# Mutational analysis of a minibinder against a bacterial lipoyl-binding domain

The starting design is an 89-residue minibinder set against a bacterial lipoyl-binding domain-containing protein. All structures and binding effects described here come from computation, not experiment.

Target: MTPENLVFDMGKFPAAIPGDRRYCKNHMWCLTDSNGQHRFGFTAYAIRLMQDVYFLEWCVNEGDTIALKQQIGNIETSKATSDLFAPIAGQLTIINGELLKDPSAINADCYTAGWLFEMAGEATNTLSPSEYHAHLTATWENTQRILKGQMHD

Starting design: MKVFNSREEAKDYLKKELGLKEAEALLLVSVYKVEGGKLYLYDKNGKLLGSAPVFEVKSPNVVFFRANGKKYSIQSSKRDPNKIRIVEL

Predicted structure:
């Protein structure tokens, strides 16, 4: 199947869903290289919900063995703080050091320069782009209700 | 690039690389402000600990400054006043 880029409309904001990678329900994308390394970052949908990332802290180190859903860090945004949890079990291999100098790439370029970390391990329970789009479609109305008054549609 | 996971981990590095007085200021800082091309560092009681020339402001909470012949990024948490990240560029 030829990968197609999808878009999920959050009101007037078109959240891109690139077709070249897989997705997690926690709103991270997963791009796997030929060596089986998985790169993770936030989706445009997640960035729109969080708005501005101000501060990023890791509580794990490169080389660490990580359990599924283990807390690996936290992020502070204009609206709230959020803990970051591992989307898979495995070894944390690389942390994006450029974000430690300046986290703004998370906001500005979430699918490329704004990547967060890489892991080795089995990437189970990931979604295709169309499955992620369907997931957003099924949950967006409730998400809007929770966020009413804080976001543009 | 040097990344530190705690103030204790950063302490010896900062003392060596920045000089003792500047390192102590950075380890004690709770608030910083940028004014007139300078970064001003204060402790939790509002006491001025020191200052350094700024060469770039990337965003409201990400500032690049010079100290002891080296370049650094300083960032702060809104949630925890004791969380300051300092990264050598």
């Amino acid at each position: 199947m030829t990968p197609e880029n999808l878009v999920f409309d959050m009101g007037k904001f078109p959240a891109a869903i690139p077709g070249d990678r897989r997705y997690c329900k926690n709103h991270m994308w997963c791009l796997t290289d030929s060596n089986g390394q998985h790169r993770f970052g936030f989706t445009a949908y997640a960035i729109r919900l969080m708005q501005d990332v101000y501060f990023l802290e890791w509580c794990v180190n490169e080389g660490d063995t990580i359990a599924l859903k283990q807390q690996i860090g936290n992020i502070e945004t204009s609206k709230a703080t959020s803990d970051l949890f591992a989307p898979i079990a495995g070894q944390l291999t690389i942390i994006n050091g450029e974000l430690l100098k300046d986290p703004s790439a998370i906001n500005a370029d979430c699918y490329t320069a704004g990547w967060l970390f890489e892991m080795a391990g089995e990437a189970t329970n990931t979604l295709s782009p169309s499955e992620y789009h369907a997931h957003l479609t099924a949950t967006w109305e409730n998400t809007q209700r929770i966020l009413k008054g804080q976001m543009h549609d | 690039m040097k990344v530190f996971n705690s103030r204790e981990e950063a302490k010896d590095y900062l003392k060596k690389e920045l000089g003792l007085k500047e390192a102590e200021a950075l380890l004690l800082v709770s608030v910083y402000k940028v004014e007139g091309g300078k970064l001003y560092l204060y402790d939790k009681n509002g006491k001025l600990l020191g200052s350094a020339p700024v060469f770039e402001v990337k965003s409201p909470n990400v500032v690049f400054f010079r100290a002891n012949g080296k370049k650094y990024s300083i960032q702060s948490s809104k949630r925890d006043p004791n969380k300051i990240r300092i990264v050598e560029l």

The binder's strands lie across target L100, K101 and D102, while its loop around S77 meets target Y54, F55 and E76. Binder Q75 and R85 hydrogen-bond to the target backbone, and binder K83 forms a salt bridge with target E57. Mutations always refer to the binder, and each variant is compared with the template, the best design so far.

## 1. L27F+V62Y

In predicted binding, L27F+V62Y makes the binder inferior to the template. Helix residue L27 does not consistently touch the target, whereas strand residue V62 rests against target D102. The variant cannot be placed reliably; tyrosine may crowd the interface, or phenylalanine may disturb the fold.

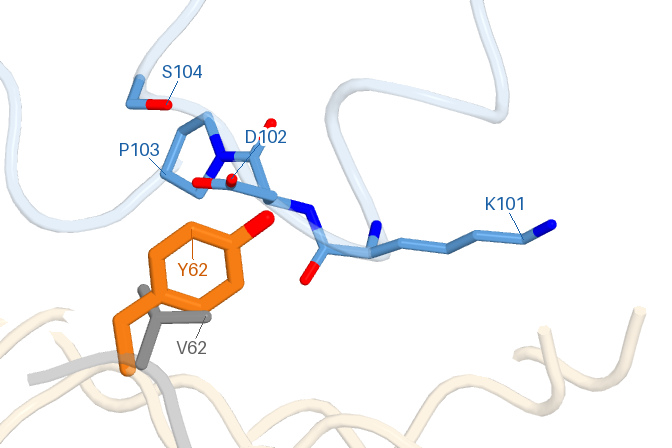
V62Y overlaid on the template's pose near target K101, D102, P103 and S104, with the old side chain gray, the new one orange and target residues blue. Dashes in these pictures mark polar contacts in a single prediction; only those that persist from model to model count as bonds in the text.

## 2. K78R+R85A

The predicted binding call for K78R+R85A is a loss. Loop residue K78 lies against target Y54 and bonds through its backbone to target E76. Strand residue R85 touches target F55 and L100 and hydrogen-bonds to the L56 backbone. No dependable pose emerges. Alanine cannot offer arginine's reach, a plausible cause, though K78R may contribute.

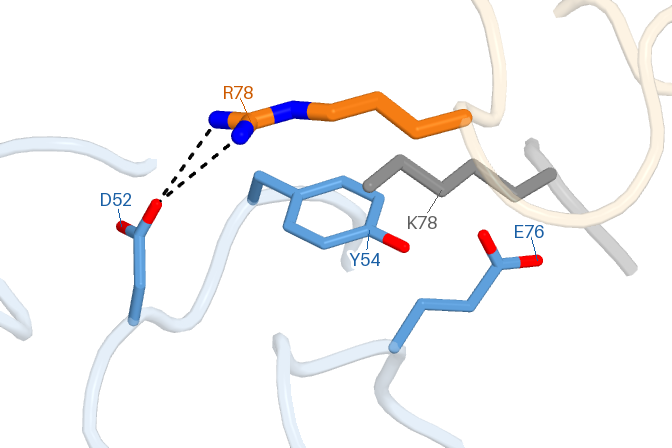
K78R beside target D52, Y54 and E76.

## 3. F64G

F64G is predicted to destabilize the complex. This strand residue only grazes target K101, yet with glycine the binding mode becomes uncertain. So marginal a contact explains little; the ring may instead support the binder's sheet, where glycine is generally unfavorable.

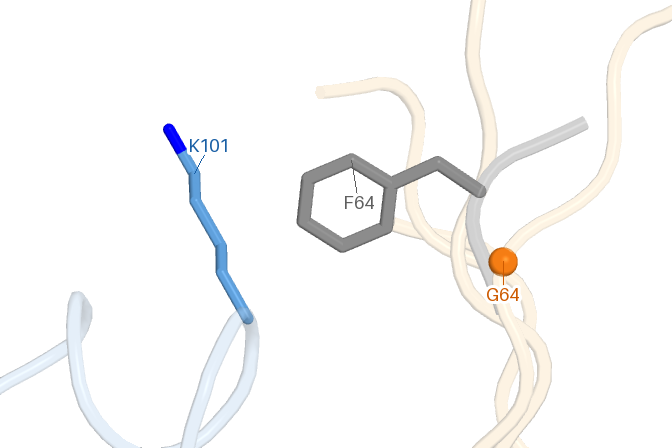
F64G beside target K101.

## 4. V62L

Given V62L, the binder is expected to bind the target better. Valine touches target D102, whereas the longer leucine reaches target Y54 and P103, whose rings probably suit a nonpolar side chain. Binder K58 gains a hydrogen bond to target S104, and binder F64 settles against target D102. Some contacts lapse, including binder N61's bond to the target Y54 backbone. This variant becomes the template.

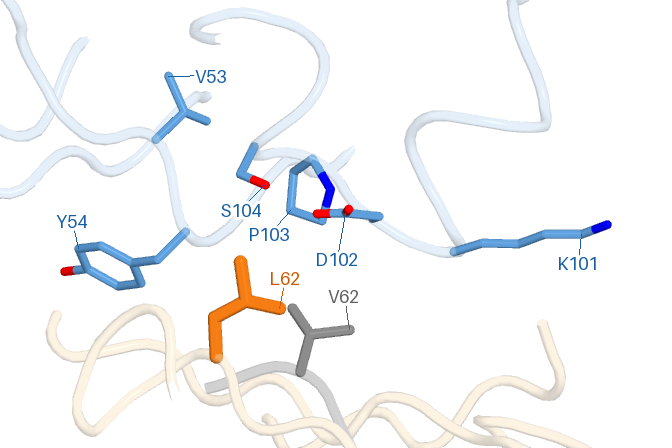
V62L among target V53, Y54, K101, D102, P103 and S104.

## 5. L62K+R85H

In modelled binding, L62K+R85H makes the binder far inferior to the template. No reliable pose remains. Lysine would bring a charge to leucine's site between target Y54 and P103, and histidine may be too short to retain arginine's bond to the target L56 backbone. Either could be responsible.

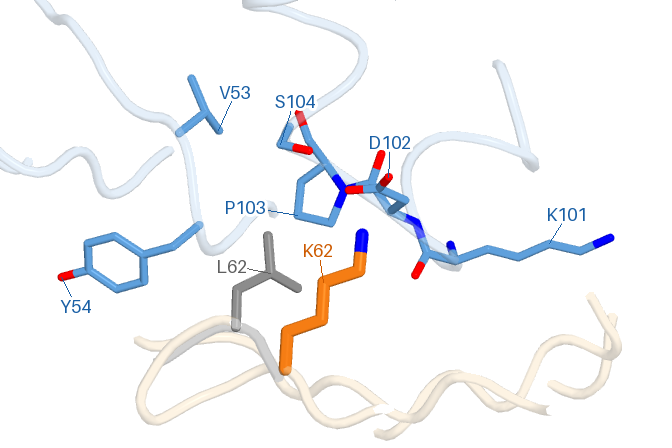
L62K overlaid on the template's pose near target Y54, D102 and P103.

## 6. F64Y

The predicted call for F64Y is a large loss. Phenylalanine now rests against target D102, and adding just a hydroxyl leaves the placement unresolved. The site may lack room or a bonding partner for that group. Together with F64G, this suggests a specific preference for phenylalanine.

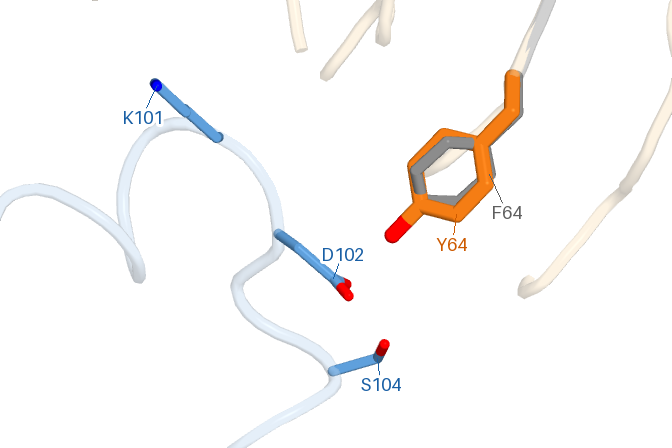
F64Y beside target K101, D102 and S104.

## 7. E88D

E88D is expected to destabilize the complex. Both acids merely brush target K101 from their strand, and binder L62 even gains contact with target S104. The contacts do not explain the loss, although aspartate is generally the poorer strand former.

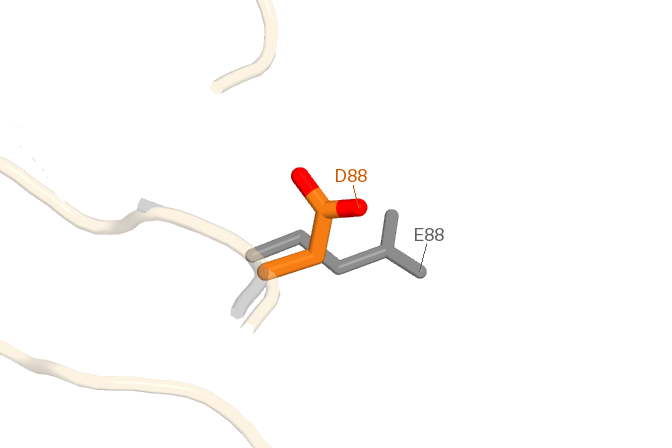
E88D, with no target residue close enough to draw.

## 8. R79S+K83F

With R79S+K83F, the binder is predicted to bind much worse. In the template's loop, R79 touches target T81 and forms a salt bridge with target D83, while K83 pairs with target E57. The variant has no trustworthy pose. Removing these positive charges probably spoils the match to an acidic surface, but their separate contributions are unknown.

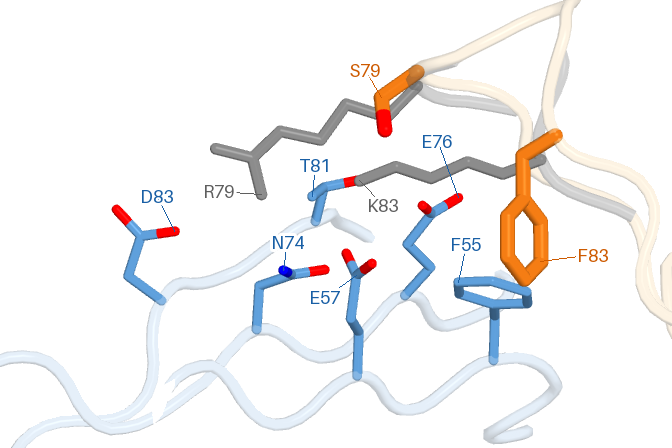
R79S+K83F overlaid on the template's pose near target F55, E57, E76, T81 and D83.

## 9. K38R+A52I

In predicted binding, K38R+A52I makes the binder superior to the template, and the pair is carried forward. Neither strand position contacts the target steadily, before or after. Elsewhere, binder K58 gains packing against target S104, and binder R85 takes over from V87 at target L100. The benefit appears indirect: isoleucine might firm up the sheet, but neither mutation is isolated.

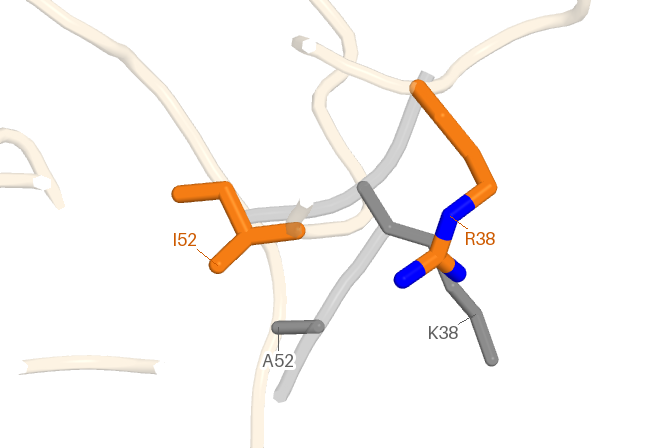
K38R+A52I, with no target residue close enough to draw.

## 10. L62W+Q75V

For L62W+Q75V, the computed call is a large loss. Strand residue Q75 lies against target F55 and P103 and hydrogen-bonds to the backbone of target L100 and K101. Valine's side chain cannot make these bonds, and tryptophan may overfill the space beside target Y54 and P103. The variant finds no convincing position.

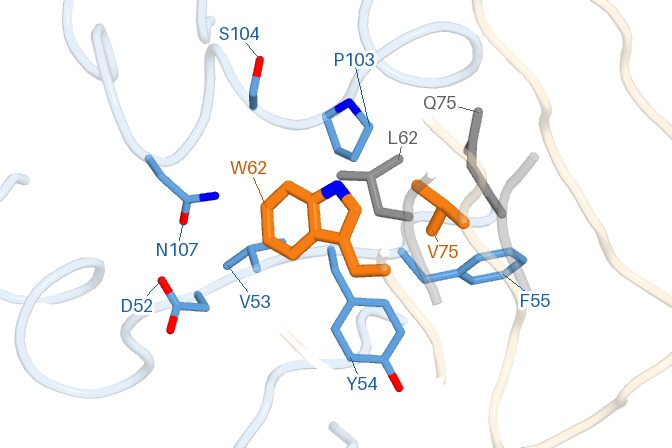
L62W+Q75V near target Y54, F55, P103 and S104.

## 11. F64A+Q75F

F64A+Q75F is predicted to destabilize the complex greatly. Alanine removes the ring beside target D102, while phenylalanine replaces the amide that bonds to the target backbone. The pose is again uncertain. Since F64G is unfavorable alone, Q75F need not account for the whole loss.

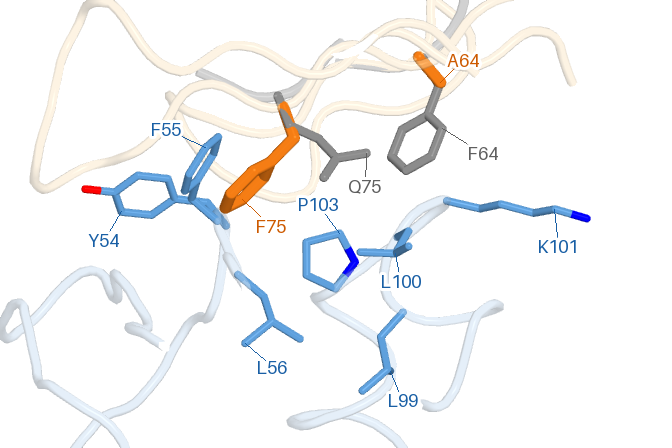
F64A+Q75F overlaid on the template's pose near target F55, L100, K101 and P103.

## 12. M1T+S77K

Given M1T+S77K, the binder is predicted to bind worse. Threonine gives up the terminal methionine's contact with target L100. In the loop, lysine stays against target F55 but trades serine's hydrogen bond to target E76 for one to N74 and a salt bridge with E57. Binder R79 switches its salt bridge from target D83 to E76, and binder L62 leaves target Y54. These shifts, or the lost methionine, may outweigh the new bonds.

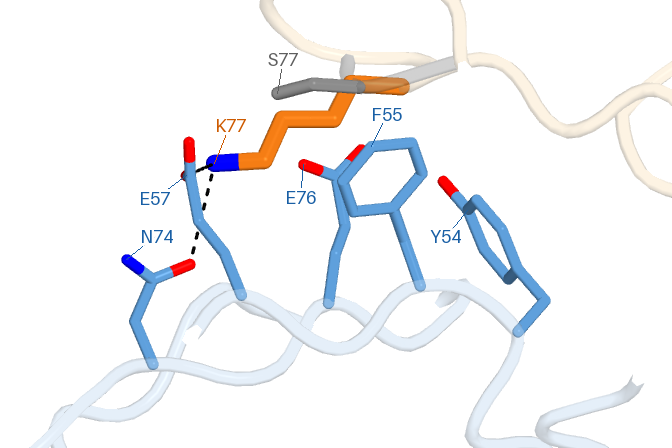
S77K among target Y54, F55, E57, N74 and E76.

## 13. S76K+R85K

In computed binding, S76K+R85K makes the binder superior to the template, which it replaces. Strand position 76 only skims target Y54 and F55 with either residue. K85 retains the bond to the target L56 backbone but lies against target F55 instead of L100, and binder K83 also regains target F55. Better coverage of this ring may help, as may added positive charge near an acidic surface; neither mutation is tested alone.

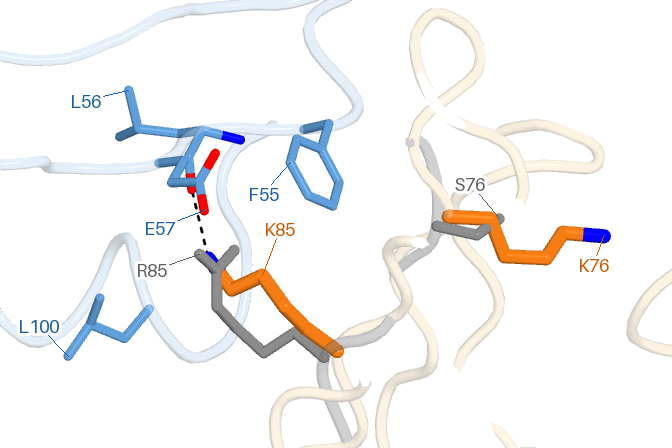
S76K+R85K near target F55, L56, E57 and L100.

## 14. K11L+L41R

The predicted call for K11L+L41R is a loss. Helix position 11 and strand position 41 form no lasting contact with the target in either design, and binder V87 regains target L100. The interface offers no clear explanation, so an effect on the binder's fold is possible.

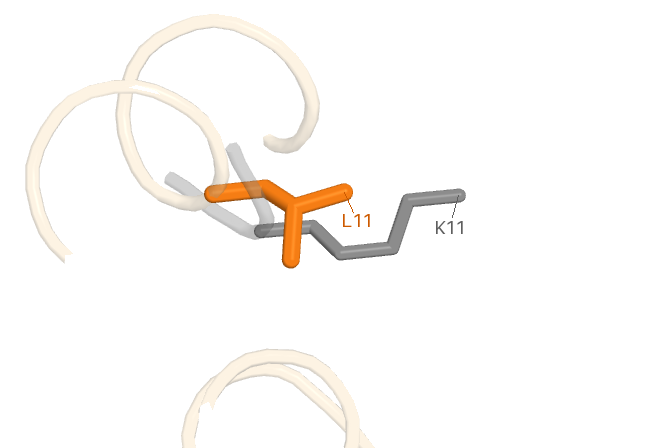
K11L, with no target residue close enough to draw.

## 15. S59L

S59L is expected to destabilize the complex markedly. Serine, in a strand, just grazes target Y54; leucine makes no persistent contact, and binder R79 loses target N74. These small changes hardly explain so large an effect, though extra bulk might disturb the nearby turn.

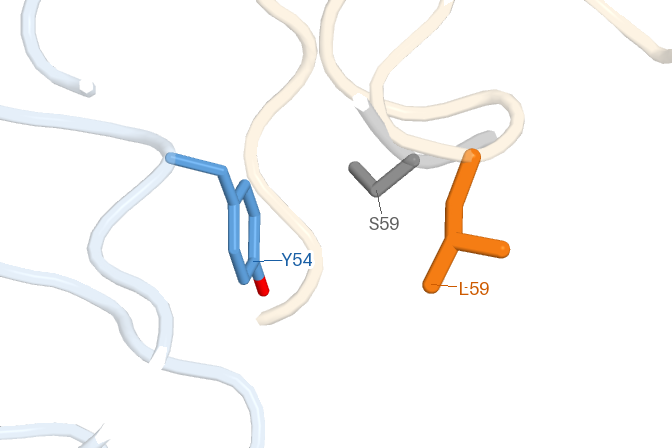
S59L beside target Y54.

## 16. E24D

With E24D, the binder is expected to bind about the same, and the template stays. This helix position does not reliably reach the target and keeps its charge. Binder Q75 loses target F55 and binder R79 loses target N74, apparently at little cost.

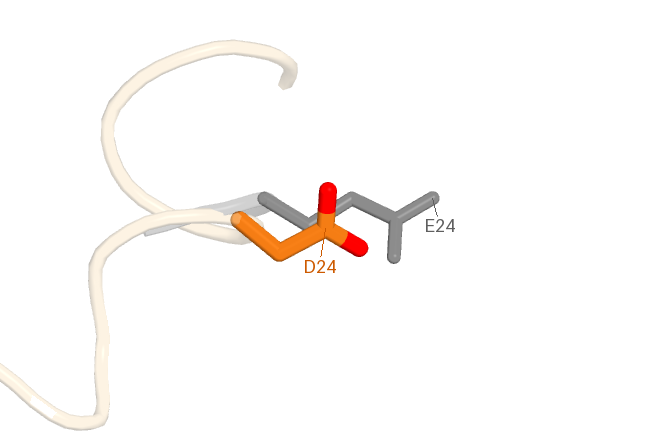
E24D, with no target residue close enough to draw.

## The final design and the target's preferences

The best design is variant 13, carrying K38R+A52I+V62L+S76K+R85K. It has a confidently modelled interface and is predicted to bind far better than the starting design.

Final design: MKVFNSREEAKDYLKKELGLKEAEALLLVSVYKVEGGRLYLYDKNGKLLGSIPVFEVKSPNLVFFRANGKKYSIQKSKRDPNKIKIVEL

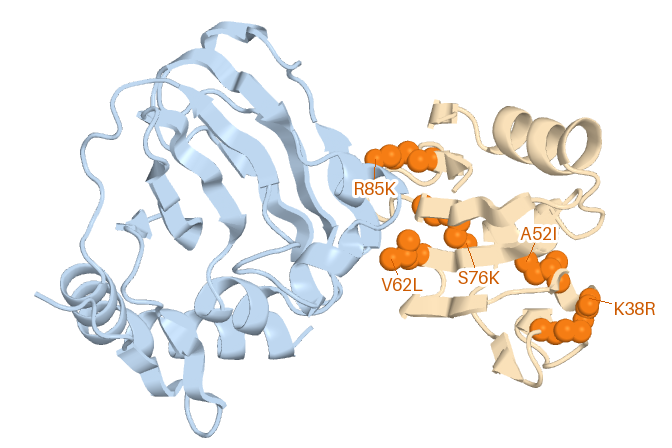
The final complex, with the target pale blue, the binder pale orange and side chains that differ from the start as orange spheres.

The predictions favor a nonpolar center of moderate bulk: leucine at binder position 62 against target Y54 and P103, and phenylalanine at 64 beside target D102. They also favor retaining hydrogen-bond donors for the target backbone, with glutamine at 75 for target L100 and K101, and a long basic residue at 85 for target L56. The evidence for these donors comes from paired mutations.

Around this center, the favored design matches positive charges to acids: binder K58 to target D102, binder R79 to target D83, and binder K83 to target E57. It keeps small serines at 59 and 77, the latter bonding to target E76.

The predictions argue against glycine or tyrosine at 64, leucine at 59 and aspartate at 88. Less certainly, they disfavor aromatic or charged residues at 62, nonpolar residues at 75, shorter side chains such as alanine or histidine at 85, and stripping the loop of its positive charges.